Sequence changes in a nanobody designed against a HigA2-like helix-turn-helix domain-containing protein

Target sequence: MRFKHESLMKVKKILMTRVSYIINLQIRNGEKAVDLSTKYNINPTTISELKHQKLEKMSLDRLITCADKMGLEYSIGITNFNGYKTVDISLPKYDNDPVIRQIDMKRHQHKHDSSNKVTTRAV

Starting nanobody (the binder), numbered sequentially: QVQLVESGGGLVQPGGSLRLSCAASRSISSLYNVGWYRQAPGKERESVASHAITGNTVYADSVKGRFTISRDNAKNTVYLQMNSLKPEDTAVYYCTTFNVRTATYSWGQGTQVTVSS

A model of the two together, with the target as the first chain:
């Protein structure tokens, strides 16, 4: 099986950018990296590589596995052309990604509950 | 809506072993990720281990080589085998599952593990 290298690197970069965004969004919202590791069943070393976009350390296979474990929606197309295969990826726009929306909804509810509670649970 | 119930906690001497069980109200073969967290008094809850439906496992560095998470689908139970226990392992242990599609945790009520001479 021979894939055109440029198309594989393009797909890796696109998927890494999305996965890294989702990881970093949750960390910015106060989640610990070790808890993301347990939540998604992704090794802590891999979480660190995703957080820092270590593209050179990631195979496409590992990135797809991570994306699936995180529940990402995407489509991958493979085209045979001139004795080799090219690969393409399609993802929802950031503001329409179901995973990102769920994180934003959950953070919004948590933020509201925290601000309502401080000294008096009633106030 | 999954109910999780932990059991198997107790008092054990340093170096001893315990096996925690987590029973689910529905088939564990439908749960993508099942994990264990723990919380010691006055500390934040921390990750211990995770077991994916695919069979893959993840462990916190502090428990690697000593703890083993497993599933027994026939018994509808998830286990945490804890060997070479240390006083630092003293905590309430919680079984949990996370649904990535709904971004929802389910938690058990916890079981106390105390490691003390």
């Amino acid at each position: 099986m021979r894939f055109k290298h440029e198309s594989l690197m393009k797909v890796k970069k696109i998927l890494m950018t999305r996965v890294s965004y989702i990881i970093n969004l949750q960390i910015r919202n106060g989640e610990k990296a070790v808890d993301l590791s347990t939540k998604y069943n992704i090794n802590p070393t891999t979480i660190s590589e995703l957080k820092h976009q270590k593209l050179e350390k990631m195979s496409l296979d590992r990135l797809i596995t991570c994306a699936d474990k995180m529940g990402l929606e995407y489509s991958i197309g493979i085209t045979n052309f001139n004795g080799y295969k090219t690969v393409d990826i399609s993802l929802p726009k950031y503001d329409n990604d179901p995973v990102i929306r769920q994180i934003d909804m959950k953070r919004h509810q948590h933020k509201h509950d925290s601000s309502n509670k401080v000294t008096t649970r009633a106030v | 809506q999954v109910q999780l119930v932990e059991s198997g906690g107790g008092l054990v001497q340093p170096g001893g072993s315990l096996r925690l069980s987590c029973a689910a109200s529905r088939s564990i073969s439908s749960l993508y990720n099942v994990g264990w967290y723990r919380q010691a008094p006055g500390k934040e809850r921390e990750s211990v281990a995770s077991h994916a439906i695919t069979g893959n496992t993840v462990y916190a560095d502090s428990v690697k080589g000593r703890f083993t998470i497993s599933r027994d689908n026939a018994k509808n139970t998830v286990y945490l085998q804890m060997n070479s226990l240390k006083p630092e392992d003293t905590a309430v242990y919680y079984c949990t599952t996370f649904n990535v599609r709904t971004a929802t945790y389910s938690w058990g009520q916890g079981t106390q593990v105390t490691v003390s001479s």

All structures and outcomes here are predicted by a model, and none comes from an experiment.

1. A mutant should be at least as good as the parent sequence, meaning the best design so far. Does N33T/T57A/V58L clear that bar? Prediction: yes, by a wide margin. In CDR1, T33 keeps N33's hydrogen bond to the backbone of target K39 and also rests against that residue. In CDR2, L58 extends V58's contact with target N41 and I42 to N43, while A57 gives up T57's glancing contact. The pose shifts: binder Y37 replaces S47 in bonding to target D35, binder F98 reaches target Y40, and binder N56 loses a hydrogen bond to target N41. Closer packing may explain the gain, though the changes share the credit. This mutant becomes the parent sequence.

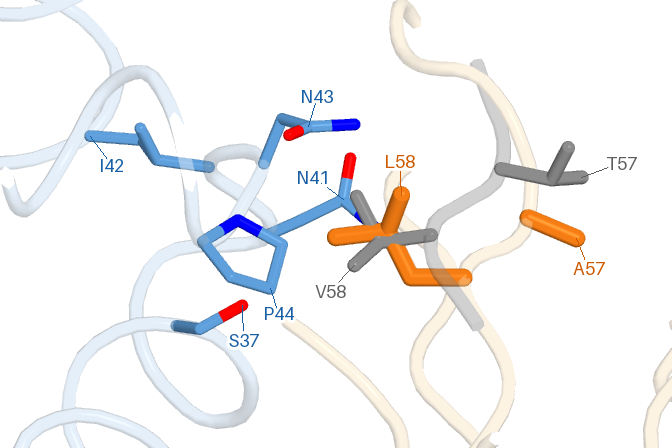
V58L and T57A near target N41, I42 and N43, with old side chains in gray, new ones in orange and target residues in blue. In every panel, a dashed line is a polar contact in that particular model; the text goes by what most predictions agree on, which may be fewer bonds.

2. For binding to the target, is V100I an upgrade or a downgrade? Prediction: a large downgrade. V100, in CDR3, lies against target Y40, M70 and G71. The mutant docks differently, with I100 beside target S75, G77, D88, I89 and S90. The original site may not accommodate a longer branched side chain.

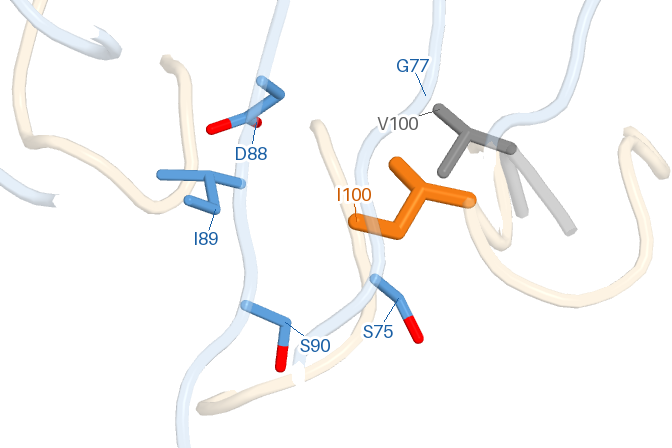
V100I near target S75, D88 and I89, with the old binder laid onto the new pose.

3. In what direction, if any, would T33L/L58Y move binding? Prediction: sharply downward. The model finds no dependable placement for the binder. Leucine lacks the hydroxyl of T33, which bonds to the backbone of target K39, and tyrosine may be too bulky for L58's place against target N41, I42 and N43. Either could be responsible.

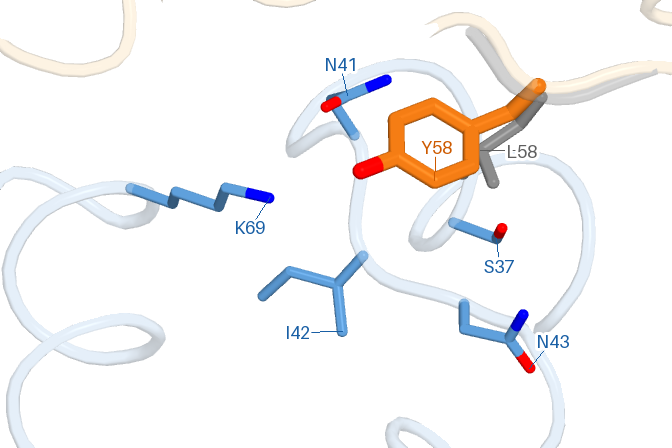
L58Y near target N41, I42 and N43, overlaid on the parent's pose.

4. Does Y105L at least match the parent sequence? Prediction: no, it falls far short. Y105, in CDR3, lies against target K39, and with leucine the docking becomes uncertain. An aromatic ring offers a broad face to a lysine's long side chain, which leucine probably cannot reproduce.

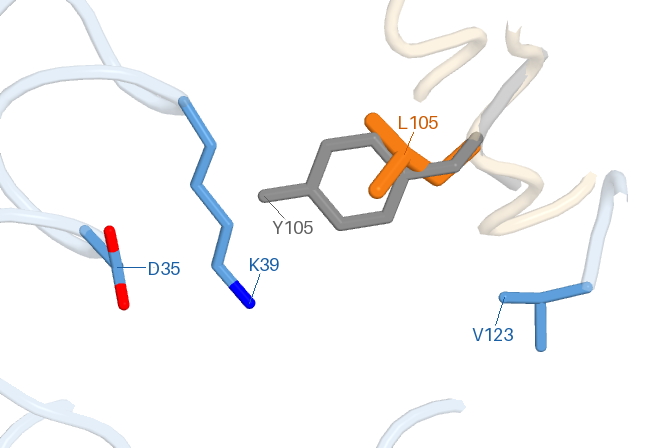
Y105L near target D35 and K39, overlaid on the parent's pose.

5. Is L58P an upgrade or a downgrade? Prediction: a steep downgrade. No reliable complex emerges. Proline lacks leucine's reach toward target N41, I42 and N43. It also has no backbone NH, so it may distort the binder's strand at the end of CDR2.

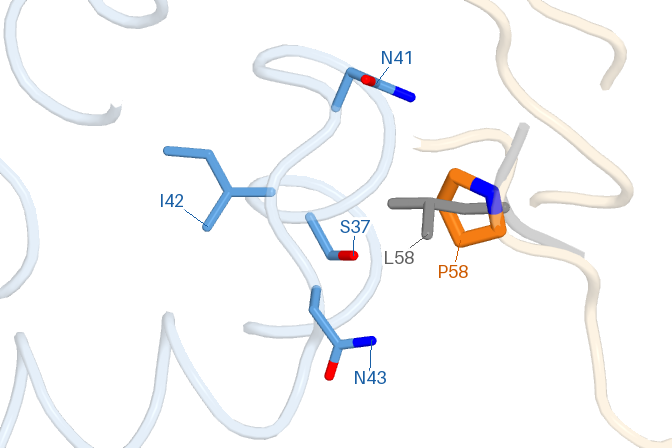
L58P near target N41, I42 and N43, overlaid on the parent's pose.

6. Which way, if at all, would A52S/V100D/S106F move binding? Prediction: far downward. The binder's position is left unresolved. In the parent, A52 of CDR2 touches target N41, V100 meets target Y40, M70 and G71, and S106 of CDR3 has no lasting contact. A negative charge beside that largely nonpolar patch, with target D68 nearby, could be costly, but its effect is not isolated.

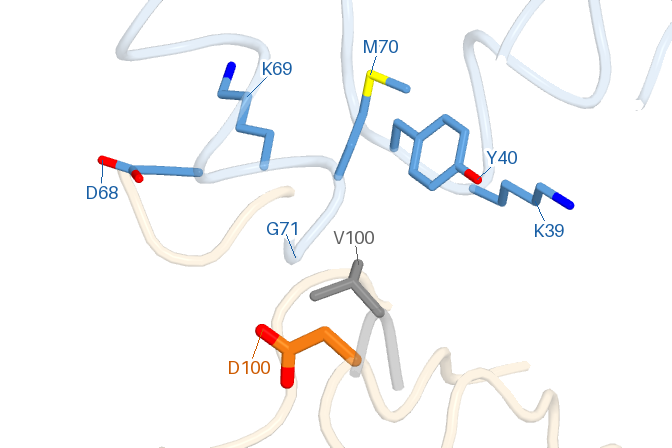
V100D near target Y40, D68 and M70, overlaid on the parent's pose.

7. Is L58V at least as good as the parent sequence? Prediction: no, it falls short. Restored valine still touches target N41 and N43 but loses I42, and the hydrogen bond to target D35 passes from binder Y37 back to S47. Leucine's extra length appears useful for reaching nonpolar I42, which suggests that V58L contributed to the first mutant's gain.

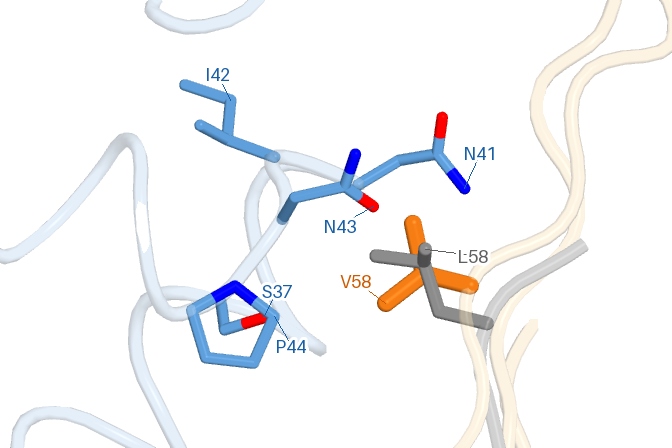
L58V near target N41, I42 and N43.

8. Does T33L/R101E amount to an upgrade or a downgrade? Prediction: a major downgrade. The model cannot place this mutant with confidence. In the parent, R101 of CDR3 forms a salt bridge with target E73 and bonds to the backbone of target G71. Glutamate would be expected to repel E73. T33's fit against target K39 is altered too, so the cause remains open.

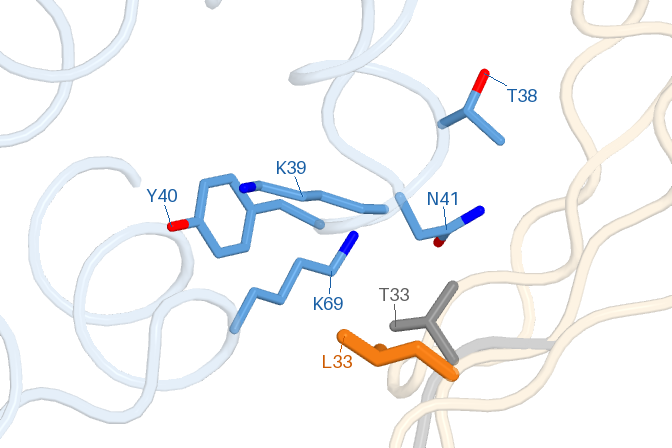
T33L near target K39 and Y40, overlaid on the parent's pose.

9. In what direction would T33D/L58V move binding? Prediction: strongly downward. No clear docking arrangement survives. L58V alone still docks, which points to T33D or the combination. Although target K39 is positive, T33's hydrogen bond is to its backbone, and a carboxylate may suit that spot less well than a small neutral side chain.

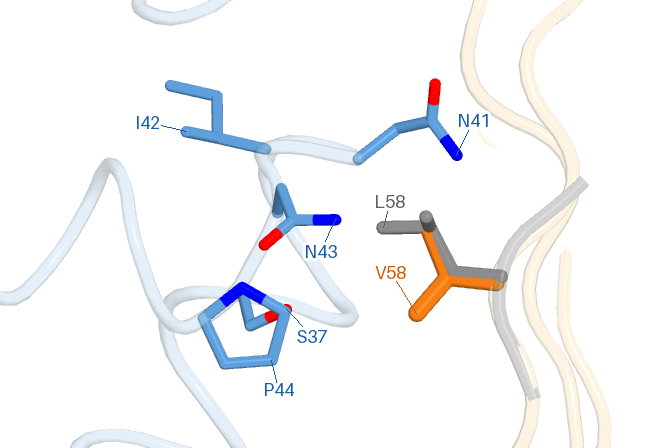
L58V near target N41, I42 and N43, overlaid on the parent's pose.

10. With the parent sequence as the bar, does F98W/V100N clear it? Prediction: yes, and surpasses it. In CDR3, W98 keeps F98's contacts with target K39 and Y40, reaches M70 and bonds to the K69 backbone. N100 trades V100's packing for a hydrogen bond to the backbone of target D68. As the pose shifts, binder Y32 meets target K69, binder Y37 presses against target D35, and binder N56 regains its bond to target N41. Both new side chains can donate hydrogen bonds, which plausibly suits the exposed carbonyls at this helix end. The pair is carried forward.

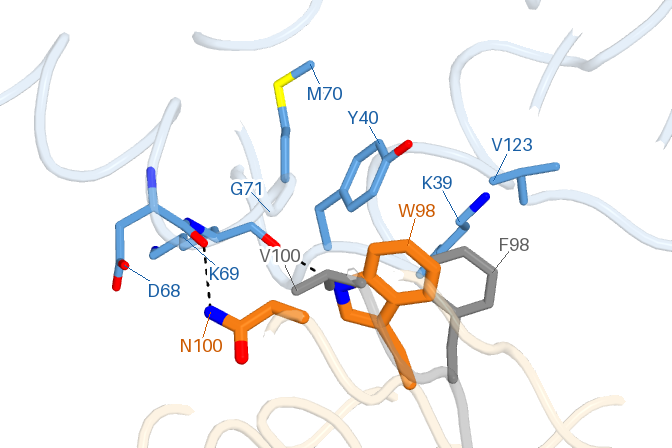
F98W and V100N near target K39, Y40, D68, K69 and M70.

11. Is A57V/W98R/A103S an upgrade or a downgrade? Prediction: a large downgrade. The modelled complex becomes unreliable. Binder A57 and A103 only graze target N41 and Q102, respectively, whereas W98 is central to the interface. Arginine is therefore the main suspect, since it removes the ring and brings positive charge near target K39 and K69.

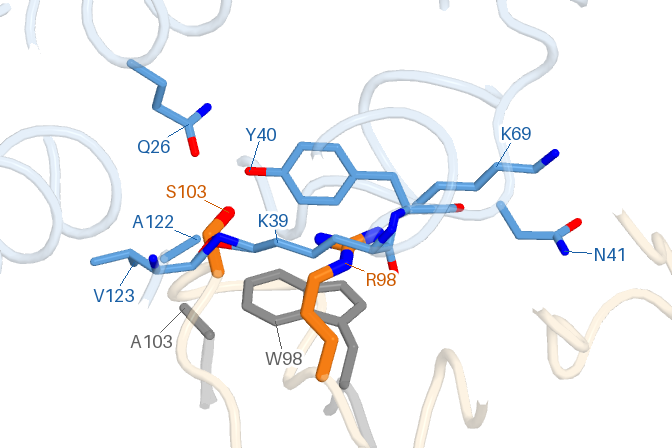
W98R and A103S, with target K39, Y40 and K69, overlaid on the parent's pose.

12. Where would Y32F/S50Y/Y105I take binding? Prediction: a long way down. No settled binding mode is found. S50, in CDR2, fits closely against target T38 and hydrogen-bonds to its backbone and to target N41, probably leaving no room for tyrosine. The mutant also removes Y32's hydroxyl near target K69 and Y105's ring beside target K39, so several causes are possible.

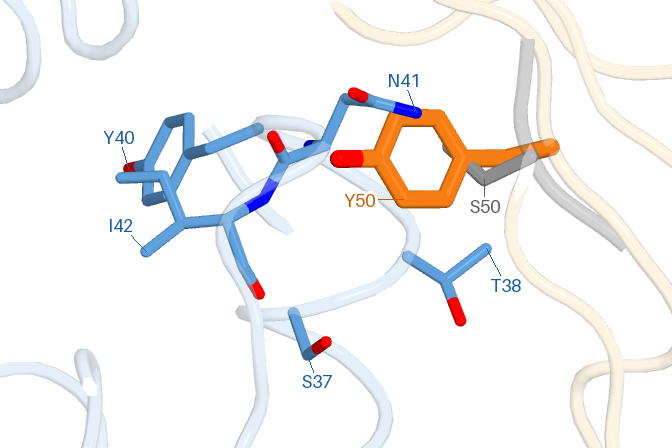
S50Y near target T38 and N41, overlaid on the parent's pose.

13. Does T33I/W98H/N100F equal or beat the parent sequence? Prediction: no, it falls well short. The binder has no convincing position on the target. Isoleucine removes T33's hydroxyl beside target K39, histidine offers less surface than W98 to target K39, Y40 and M70, and phenylalanine cannot make N100's side-chain hydrogen bonds. Any of these losses might matter.

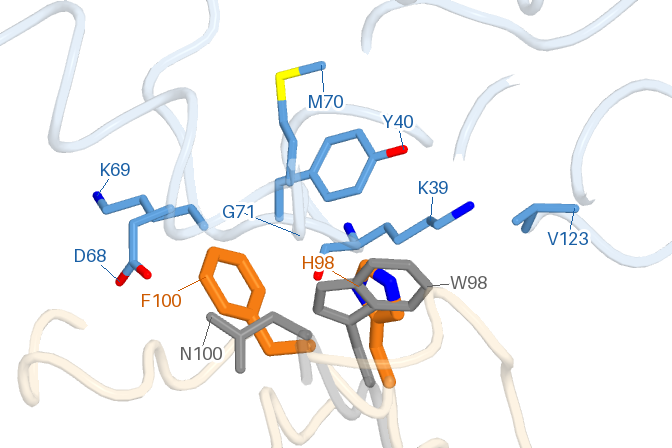
W98H and N100F near target Y40, D68 and M70, overlaid on the parent's pose.

14. Is S50D/L58I an upgrade or a downgrade? Prediction: a severe downgrade. The docking is again indeterminate. Aspartate would put a charge where S50 bonds to the backbone of target T38, and isoleucine branches closer to the backbone than L58, perhaps spoiling the fit against target I42. Their effects cannot be separated.

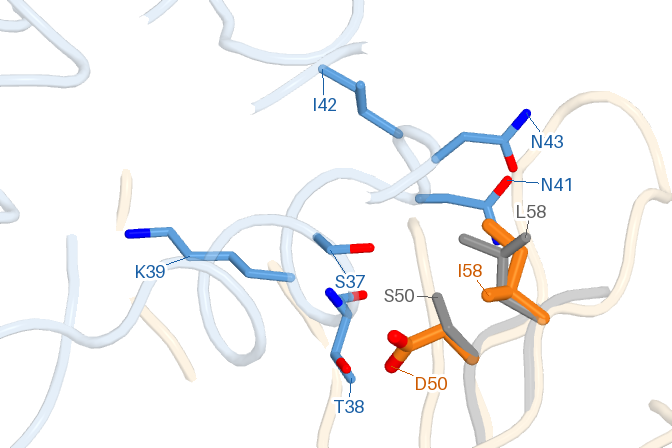
S50D and L58I near target T38, N41 and I42, overlaid on the parent's pose.

15. In what direction, if any, would Y32K move binding? Prediction: upward. In CDR1, Y32 rests against target K69, whereas the new lysine bonds to the backbone of target D68. The pose adjusts: binder N100 moves its hydrogen bond from the D68 backbone to that of K69 and touches M70 and G71, while binder W98 loses its bond to K69. A flexible, positive donor plausibly suits the partial negative charge at a helix's C-terminal end. This becomes the parent sequence.

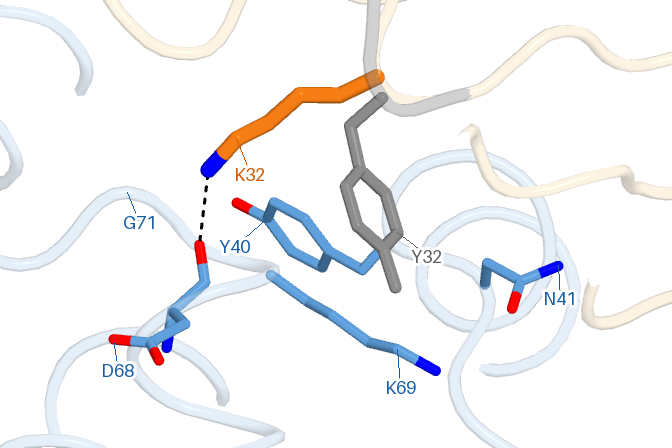
Y32K near target D68, K69 and G71.

16. Does N56A/T104G/Y105F meet the bar set by the parent sequence? Prediction: no, it falls far below. No trustworthy complex results. Alanine removes the amide with which N56, in CDR2, bonds to target N41. Glycine removes T104's contact with target K106 and may loosen CDR3. Phenylalanine keeps a ring for target K39, so this mutant does not establish whether Y105's hydroxyl matters.

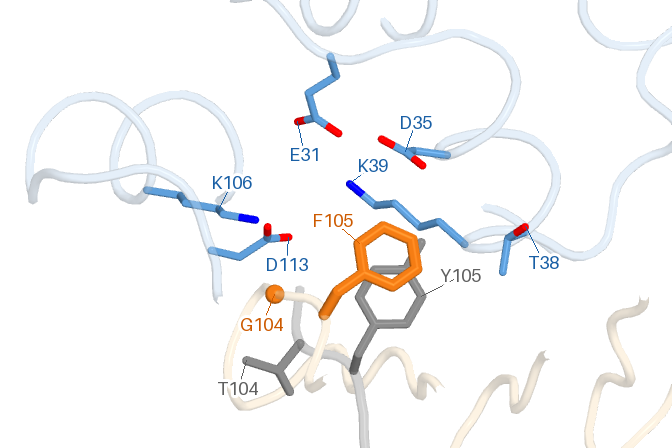
T104G and Y105F near target K39 and K106, overlaid on the parent's pose.

The best design overall is mutant 15, which carries Y32K/N33T/T57A/V58L/F98W/V100N. It is predicted to bind far better than the starting nanobody, with moderate confidence in the modelled interface.

Final sequence: QVQLVESGGGLVQPGGSLRLSCAASRSISSLKTVGWYRQAPGKERESVASHAITGNALYADSVKGRFTISRDNAKNTVYLQMNSLKPEDTAVYYCTTWNNRTATYSWGQGTQVTVSS

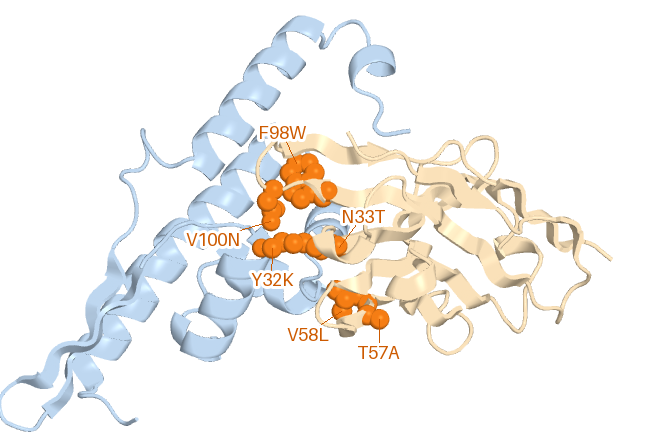
The final complex, with the target in pale blue, the binder in pale orange and side chains that differ from the start as orange spheres.

The predictions favor a binder that combines close packing with hydrogen bonds to the target's backbone. Around target K39 and Y40, they favor aromatic rings at binder positions 98 and 105 and a small neutral residue at 33, with W98, Y105 and T33 in the best design. At the helix end and turn formed by target D68 to G71, they favor hydrogen-bond donors, namely binder K32 and N100.

Along target T38 to N43, the favored arrangement is small side chains at binder S50 and A52, an amide at N56 and leucine at 58. The binder's framework also takes part, although it is never varied here: Y37 and S47 bond to target D35 and T38, and E44 forms a salt bridge with the target's K32. Binder A103 and T104 add contacts with target Q102 and K106.

The clearest changes to avoid, each predicted to weaken binding on its own, are V100I, Y105L, L58P and, less severely, L58V. The predictions also disfavor larger hydrophobic or acidic residues at binder positions 33, 50 and 100, arginine or histidine at 98, and charge reversal at 101, though that evidence comes mostly from mutants with several changes.